Q: Here are the two sequences to start from. What is the target, and how does the starting design sit on it?
Target: MSGTDLFRTGRDTQLHSVAAVWESAGFPPASALRHAEICLTLAGHDDRDRLIAAMWANHGFPPADAVQRAEICLILAAPTPSAGTRNRKRKKEAK
Starting design: SMSPKERAKAAVNDYRFLRRVLITTKGRLQEAGDEEGIRTADAFLAEVEPLLAQAQEVQKDAGEASIPELDELEKKPAAIQLRILNFARSKQ

Predicted complex (target, then binder):
């Protein structure tokens, strides 16, 4: 019955990585998760850098810091970069 | 203006953020088998972890006497963050 959770493992790994970044900045777990969901959604938009930076700035981070935090979120949300000769990608499982 | 207690909390959050970014980045580098990248991430962690510990100690009893130490702790996160970001960029 819980088999559908396995089909979300890869997305859960990305979501967890970004949520941990928001949580470490002082956001409660539920809020950090919602911010991470928004970041993953915005990653597909042309304005993703500006929009995610606005999320950080809205919480009081100075503009230059907010832009850097936004880029960090996008880098950490992306799949592992092509390593060329690397073996097949391994997903990170929650423990 | 922020109280010493509020400044200490903000400093702790800044260094915790940097530490978390490094841990996550290192995990991705481990999955990719990038040994040079892992060593670089560990070097950043060795820089950040003592500063986090220092900020946490200040936070325990932050007051007016803490202000010189808070001034020092507040100077470093921006430059370290930019260096970490440039490192992460280089691995894309």
């Amino acid at each position: 019955m819980s088999g559908t959770d396995l089909f979300r493992t890869g997305r859960d790994t990305q979501l967890h990585s970004v949520a941990a970044v928001w949580e470490s900045a002082g956001f409660p777990p539920a809020s950090a998760l919602r911010h991470a969901e928004i970041c993953l959604t915005l990653a597909g938009h042309d304005d993703r850098d500006r929009l995610i930076a606005a999320m950080w700035a809205n919480h009081g981070f100075p503009p230059a810091d907010a832009v850097q935090r936004a880029e960090i979120c996008l880098i950490l949300a992306a799949p592992t970069p092509s390593a060329g000769t690397r073996n097949r990608k391994r997903k990170k499982e929650a423990k | 203006s922020m109280s010493p207690k509020e400044r200490a909390k903000a400093a702790v959050n800044d260094y915790r953020f940097l530490r978390r970014v490094l841990i996550t980045t290192k995990g991705r580098l481990q999955e990719a088998g990038d040994e040079e990248g892992i060593r670089t991430a560990d070097a950043f962690l060795a820089e950040v972890e003592p500063l986090l510990a220092q900020a946490q100690e200040v936070q325990k009893d932050a007051g007016e006497a803490s202000i010189p130490e808070l001034d020092e702790l507040e100077k470093k996160p921006a430059a370290i963050q930019l260096r970490i970001l440039n490192f992460a960029r280089s691995k894309q």

A: The target is an ANTAR domain-containing protein from Streptomyces; ANTAR domains are best known for binding RNA. The binder is a 92-residue minibinder. Both the structures and the binding outcomes discussed here are computed, not measured, so whether any of these designs really binds is unknown.

In the starting model, the binder lays its helices 1 and 3 against a largely helical face of the target. From helix 1, Phe17 nestles among the target's Val21, Trp56, Arg69 and Ile72, while Val21 also meets target Ile72. Arg20 lies over the target's Ala20, Val21 and Ser24, and Asp14 forms a salt bridge with target Arg69. Further along, Arg28 hydrogen-bonds to the target's backbone. From helix 3, Gln81 hydrogen-bonds to the target's Asp65 and Gln68, Leu85 covers target Gln68 and Glu71, Ala88 touches target Ile75, and Arg89 pairs with target Glu71.

Q: Take the first variant, which carries two helix 1 mutations, Arg16→Ser and Arg28→Glu. Are they deleterious to binding of the target?

A: Yes, the pair is predicted to be strongly deleterious, and the template stays as it was. In the template, Arg16 makes only slight contact with target Ser24, whereas the Arg28 side chain hydrogen-bonds to the backbone of the target's Ile75, Ala78 and Pro79. The model places neither Ser16 nor Glu28 reliably. Reversing the charge at position 28 probably costs those hydrogen bonds, but the two mutations come together, so neither can be blamed alone.

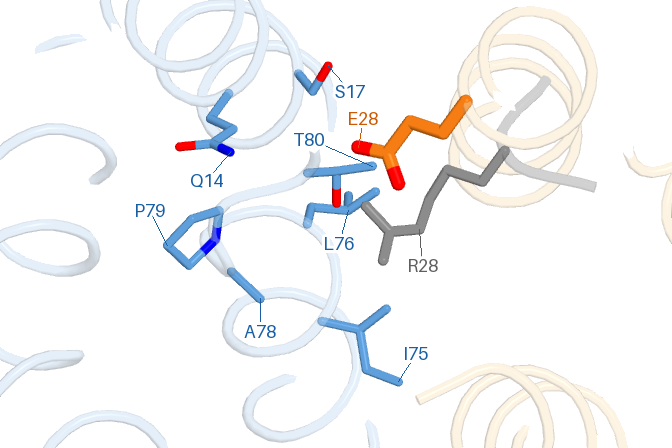
Close-up of Arg28→Glu near target residues Ile75, Ala78 and Pro79, with the old side chain in gray, the new one in orange and the target's residues in blue. The close-ups each come from a single predicted structure, whose polar contacts are dashed; only those that persist from model to model count as bonds in the text.

Q: Next is a single mutation in the middle of helix 1, Arg20→Tyr. Will the target be bound less tightly?

A: Yes, much less tightly, according to the prediction, so Arg20 is kept. The arginine lies across the target's Ala20, Val21 and Ser24, and the tyrosine has no dependable position in the model. Tyrosine is aromatic and lacks arginine's positive charge; losing that charge may be what hurts.

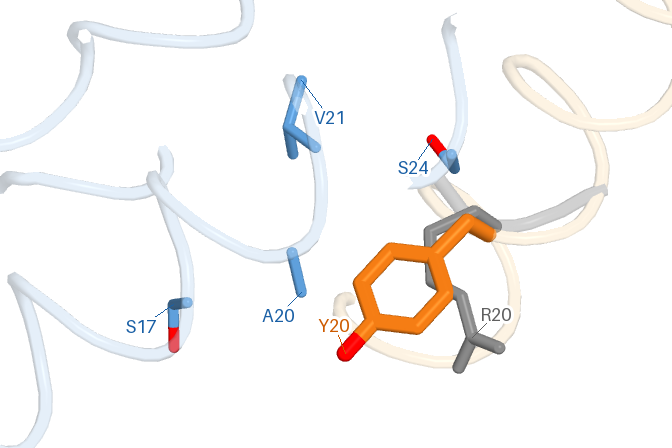
Close-up of Arg20→Tyr beside target residues Ala20, Val21 and Ser24.

Q: Another double variant changes helix 1 at Thr25→Ile and Arg28→Ala. Could it weaken the interaction with the target?

A: Yes, it likely weakens it, by a plain margin in the predictions, and neither mutation is carried forward. Thr25 only grazes target Leu76, while Arg28 holds the backbone of the target's Ile75, Ala78 and Pro79. Alanine has no polar side chain to replace those hydrogen bonds, which may explain the loss. Ile25 is changed at the same time, though, and neither new residue is placed with confidence, so the two effects can't be separated.

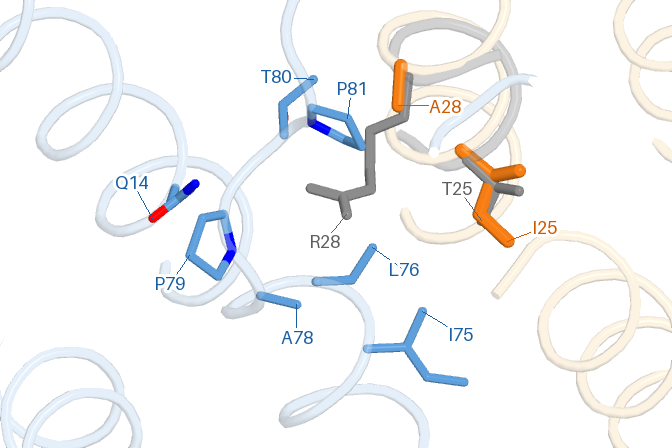
Close-up of Arg28→Ala and Thr25→Ile near target residues Ile75, Leu76, Ala78 and Pro79.

Q: Now Phe17→Trp, on the face of helix 1 that meets the target. Could it boost the binder's affinity?

A: Yes, it likely boosts binding: the variant is predicted to be better and becomes the new template. Phe17 already sits against the target's Val21, Trp56, Arg69 and Ile72. Trp17 keeps all four contacts and adds target Ala25, while the binder's Leu85 gains contact with target Ile72. The larger aromatic side chain probably fills this mostly nonpolar site more completely.

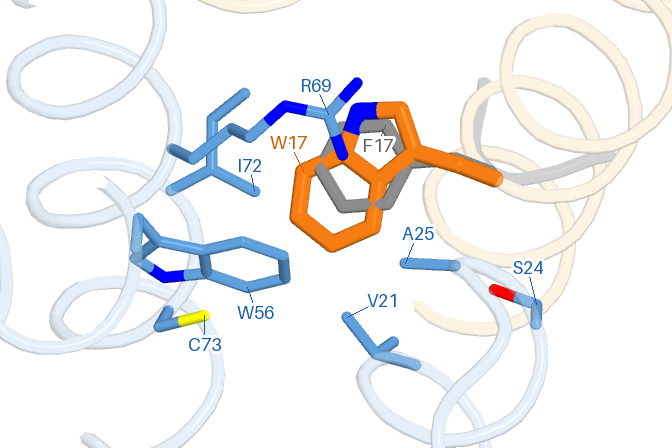
Close-up of Phe17→Trp among target residues Val21, Ala25, Trp56, Arg69 and Ile72.

Q: Back to position 20, this time with Arg20→Glu. Briefly, what does it do to binding?

A: It impairs it, and the predicted drop is large, so the template keeps Arg20. The arginine's contacts with the target's Ala20, Val21 and Ser24 give way to a glutamate with no clear placement. As with tyrosine, the positive charge is gone, and here it is reversed.

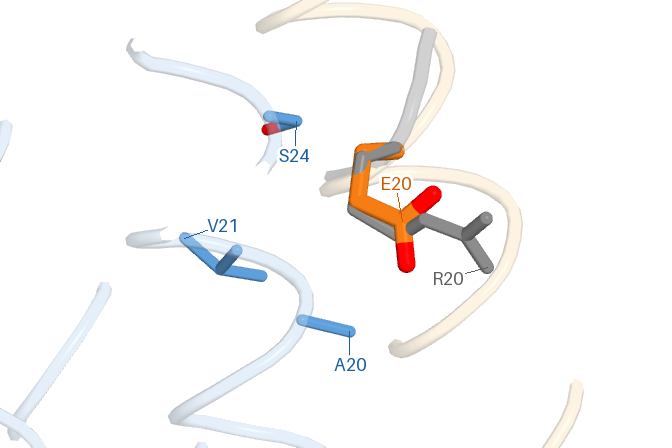
Close-up of Arg20→Glu beside target residues Ala20, Val21 and Ser24.

Q: One residue further along helix 1 is Val21→Tyr. Does this variant outperform the template at binding?

A: No, it is expected to underperform badly, and Val21 stays. Valine is a compact, nonpolar partner for target Ile72. Tyrosine is much bulkier and carries a polar hydroxyl, so it probably doesn't fit the same space; the model finds no trustworthy position for it.

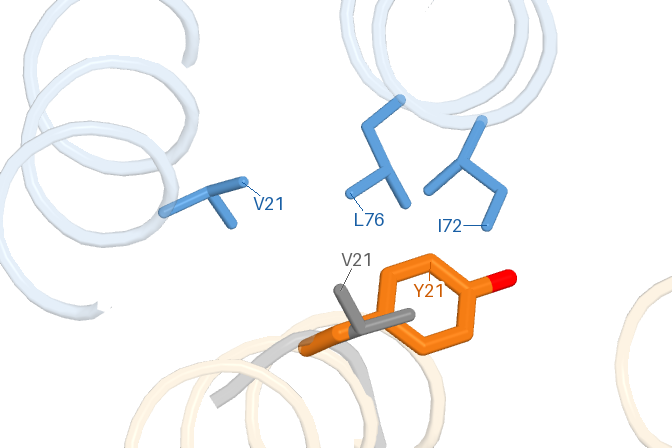
Close-up of Val21→Tyr near target residues Val21, Ile72 and Leu76, with the variant laid onto the earlier design's pose.

Q: Turning to helix 3, is Leu85→Arg deleterious to binding of the target?

A: Yes, strongly deleterious by prediction, and the mutation is dropped. Leu85 rests on the target's Gln68, Glu71 and Ile72. Arginine is longer and charged, and although target Glu71 is nearby, no reliable contact with it appears. The added size probably doesn't suit a spot that leucine fills.

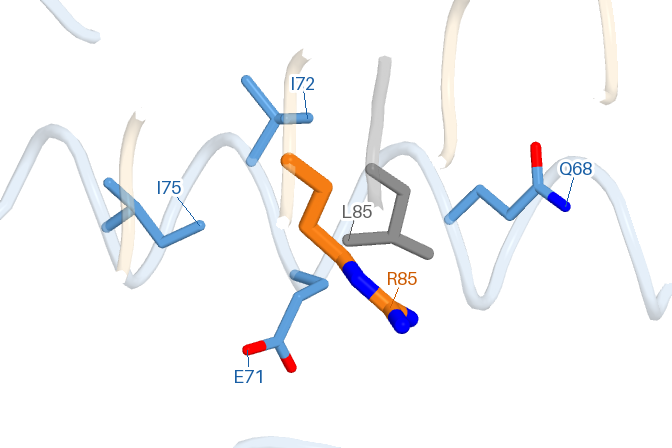
Close-up of Leu85→Arg near target residues Gln68, Glu71 and Ile72.

Q: One turn earlier on helix 3 comes Gln81→Asn. Will the target be bound less tightly?

A: Yes, far less tightly in the predictions, so Gln81 remains. The glutamine hydrogen-bonds to the target's Asp65 and Gln68 and also touches target Ile72. Asparagine has the same amide group on a shorter side chain, so it may not reach those partners; its own placement is uncertain.

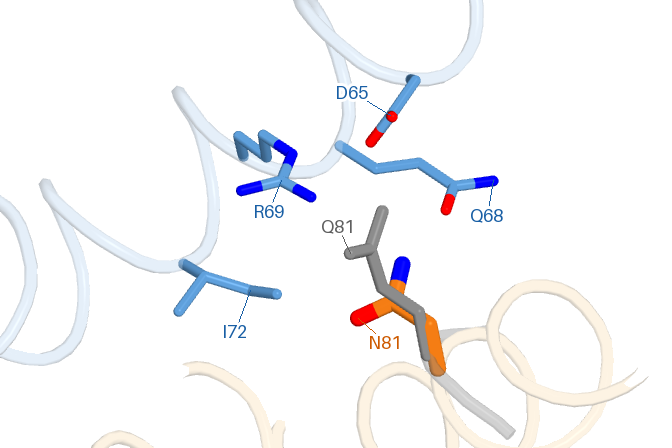
Close-up of Gln81→Asn near target residues Asp65, Gln68 and Ile72, with the variant laid onto the earlier design's pose.

Q: Position 85 comes up again with a nonpolar replacement, Leu85→Phe. Could this weaken the interaction with the target?

A: Yes, it likely weakens it a great deal, and the template keeps Leu85. Phenylalanine is nonpolar like leucine, yet the model gives it no settled place against the target's Gln68, Glu71 and Ile72. Since arginine fares badly here too, size and shape seem to matter at this position, not just a nonpolar character.

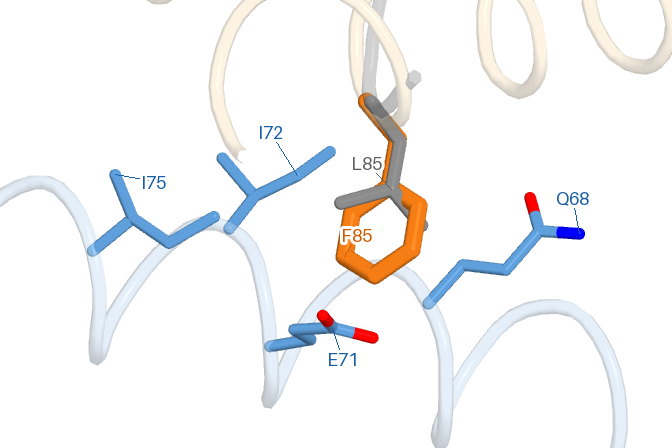
Close-up of Leu85→Phe near target residues Gln68, Glu71 and Ile72, with the variant laid onto the earlier design's pose.

Q: Near the start of helix 1, Asp14→Ala removes a charged side chain. Could it boost affinity for the target?

A: Yes, it likely boosts binding; the variant is predicted to be better and becomes the template. This is surprising, because Asp14 forms a salt bridge with target Arg69 and Ala14 makes no lasting contact with the target at all. The contacts don't explain the gain. They do show that a visible salt bridge is not necessarily worth keeping.

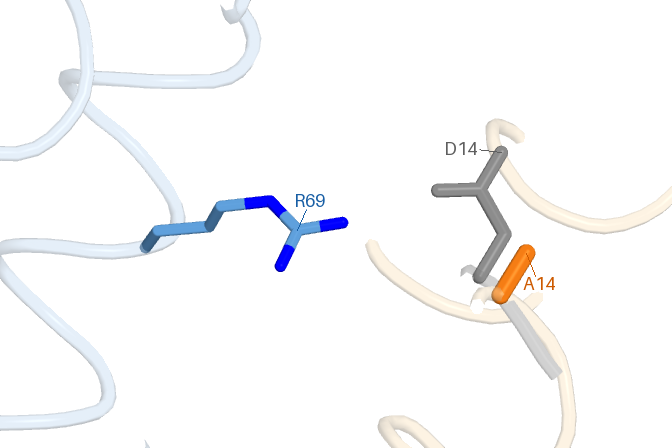
Close-up of Asp14→Ala beside target residue Arg69.

Q: Position 20 is tried with a nonpolar side chain, Arg20→Ile. Briefly, how does binding respond?

A: It is impaired, again by a large predicted margin, and Arg20 stays. Ile20 touches the same target residues as the arginine did, Ala20, Val21 and Ser24, while the binder's Gln81 and Leu85 both lose contact with target Ile72. Tyrosine, glutamate and isoleucine all lack arginine's positive charge, which may be the common fault, though no acidic target partner is seen here.

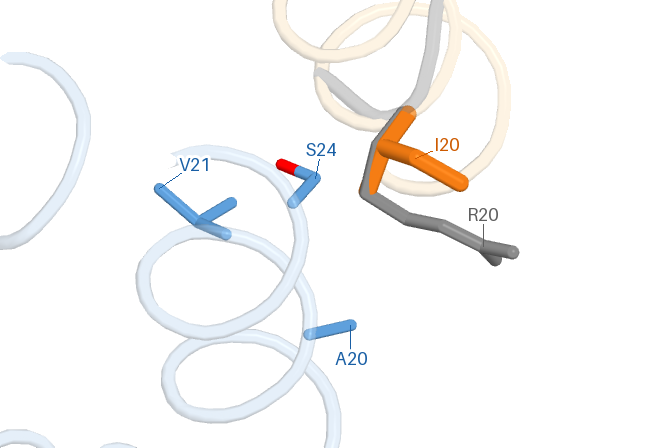
Close-up of Arg20→Ile beside target residues Ala20, Val21 and Ser24.

Q: Arg28→Phe tests position 28 on its own. Does the variant outperform the template at binding?

A: No, it is predicted to underperform by a wide margin, and Arg28 is retained. In the current template, Arg28 hydrogen-bonds to the backbone of the target's Ile75, Leu76 and Ala78 and also lies against Leu76. Phenylalanine could offer only nonpolar contact, and its position is unclear. With no other mutation present, this variant ties the loss to Arg28 itself, probably through its hydrogen bonds.

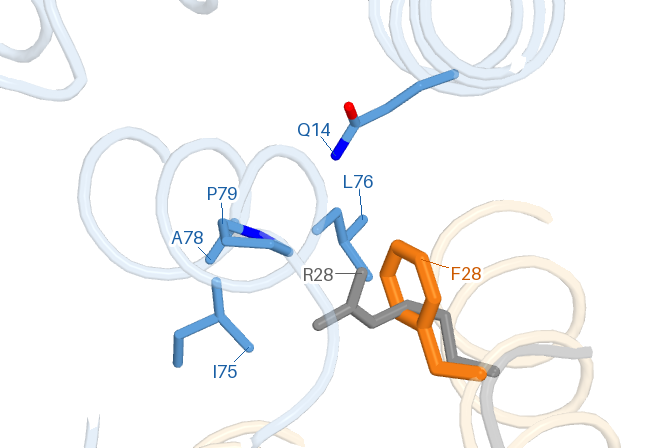
Close-up of Arg28→Phe near target residues Ile75, Leu76 and Ala78, with the variant laid onto the earlier design's pose.

Q: Near the end of helix 3, Lys91→Phe alters a residue with no steady target contact. Is it deleterious to binding?

A: Yes, it is predicted to be deleterious, by a plain margin, so Lys91 stays. Yet Phe91 gains contact with the target's Arg88, and the binder's Asp34 gains a salt bridge with that same arginine. These additions don't explain the poorer result; more contacts don't guarantee better predicted binding.

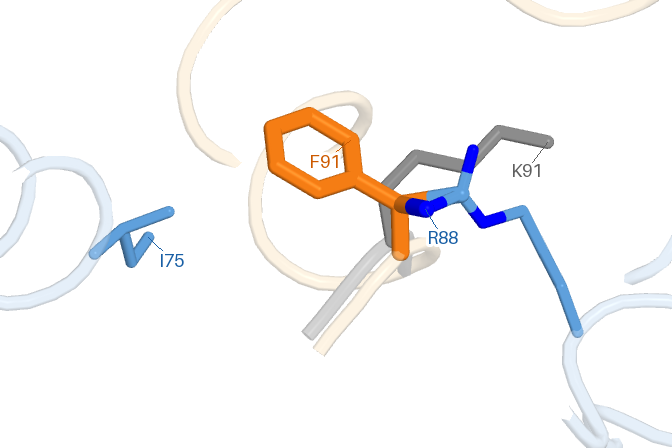
Close-up of Lys91→Phe near target residues Ile75 and Arg88, with the old binder laid onto the new pose.

Q: Gln81→Glu keeps the side chain's length but adds a negative charge. Will the target be bound less tightly?

A: Yes, much less tightly, the model suggests, and Gln81 is kept. The template's glutamine hydrogen-bonds to the target's Asp65 and Gln68, whereas Glu81 has no well-defined placement. A negative charge close to target Asp65 is probably repelled.

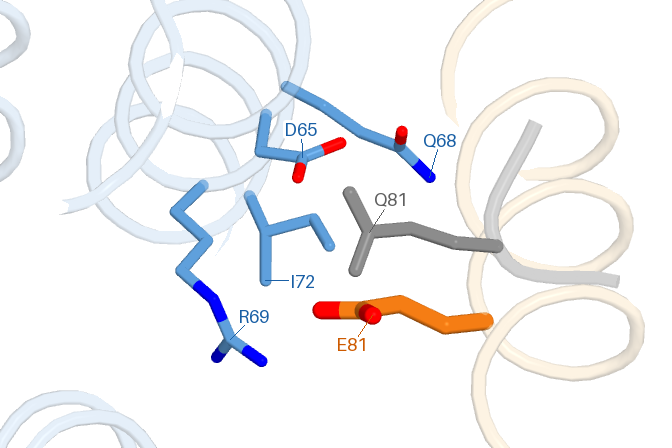
Close-up of Gln81→Glu near target residues Asp65, Gln68 and Ile72.

Q: A double variant changes helix 3 at Pro77→Lys and Ala88→Leu. Could it weaken the interaction with the target?

A: Unlikely; it should strengthen it. The pair is predicted to be better, and both mutations enter the template. Pro77 has no steady target contact, while Lys77 forms a salt bridge with target Asp65, despite lying close to the like-charged Arg69. Ala88 touches only target Ile75; Leu88 reaches both Ile72 and Ile75, and Gln81 gives up its contact with Ile72. Opposite charges and a larger nonpolar side chain both plausibly help, but the predictions don't show how the gain divides.

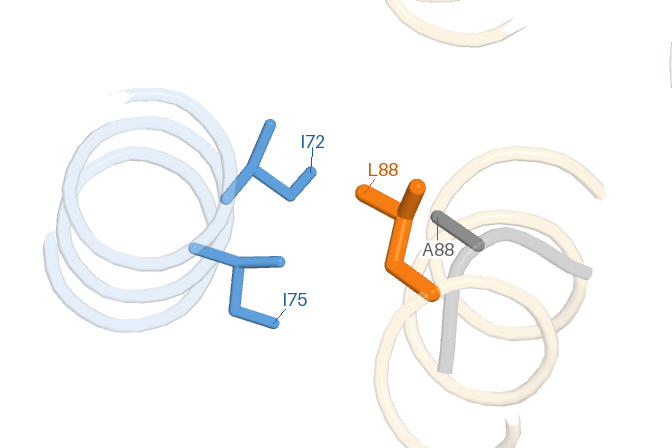
Close-up of Ala88→Leu beside target residues Ile72 and Ile75.

Q: Ala32→Gly trims a small side chain towards the end of helix 1. Could it boost affinity for the target?

A: No, binding likely stays about level, and the template keeps Ala32. The alanine has only marginal contact with the target's Pro81 and Ser82, and the glycine has none that lasts. So little is at stake that a neutral prediction is unsurprising.

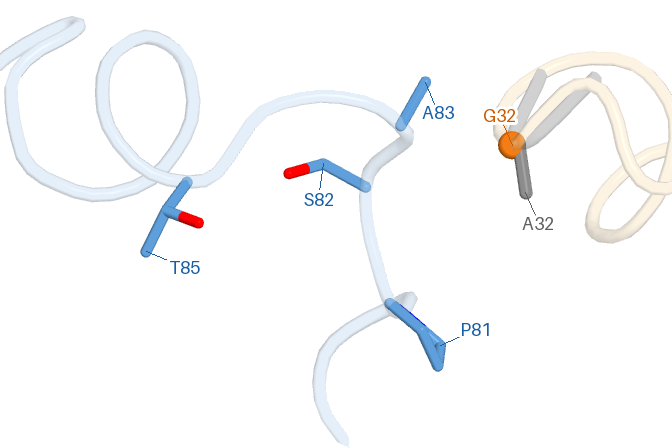
Close-up of Ala32→Gly near target residues Pro81, Ser82, Ala83 and Thr85.

Q: Which design is the best overall, then?

A: It is the template carrying Asp14→Ala, Phe17→Trp, Pro77→Lys and Ala88→Leu, predicted to bind far better than the starting design.
Final design: SMSPKERAKAAVNAYRWLRRVLITTKGRLQEAGDEEGIRTADAFLAEVEPLLAQAQEVQKDAGEASIPELDELEKKKAAIQLRILNFLRSKQ

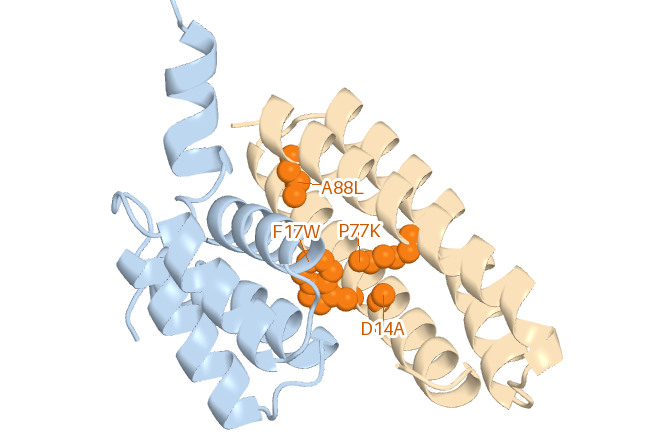
The whole final complex, with the target in pale blue, the binder in pale orange and the side chains that differ from the start as orange spheres.

Q: What does this target want from a binder?

A: The predictions favor a nonpolar core flanked by well-placed polar groups. On helix 1, position 17 wants a large aromatic, with tryptophan favored over phenylalanine against the target's Val21, Ala25, Trp56 and Ile72. Position 21 favors compact valine over tyrosine. Positions 20 and 28 favor arginine over every replacement tried, with the hydrogen bonds to the target's backbone a likely reason at 28. Position 14 does better with alanine than with aspartate, for reasons the contacts leave open.

On helix 3, position 85 favors leucine over both arginine and phenylalanine, and position 81 wants glutamine's full length without a charge. Lysine at 77, facing target Asp65, and leucine at 88, against target Ile72 and Ile75, are favored as a pair; their separate worth is untested. What to avoid is bulk at 21 or 85, loss of the arginines at 20 and 28, a negative charge at 81, and phenylalanine at 91, even though it adds contacts.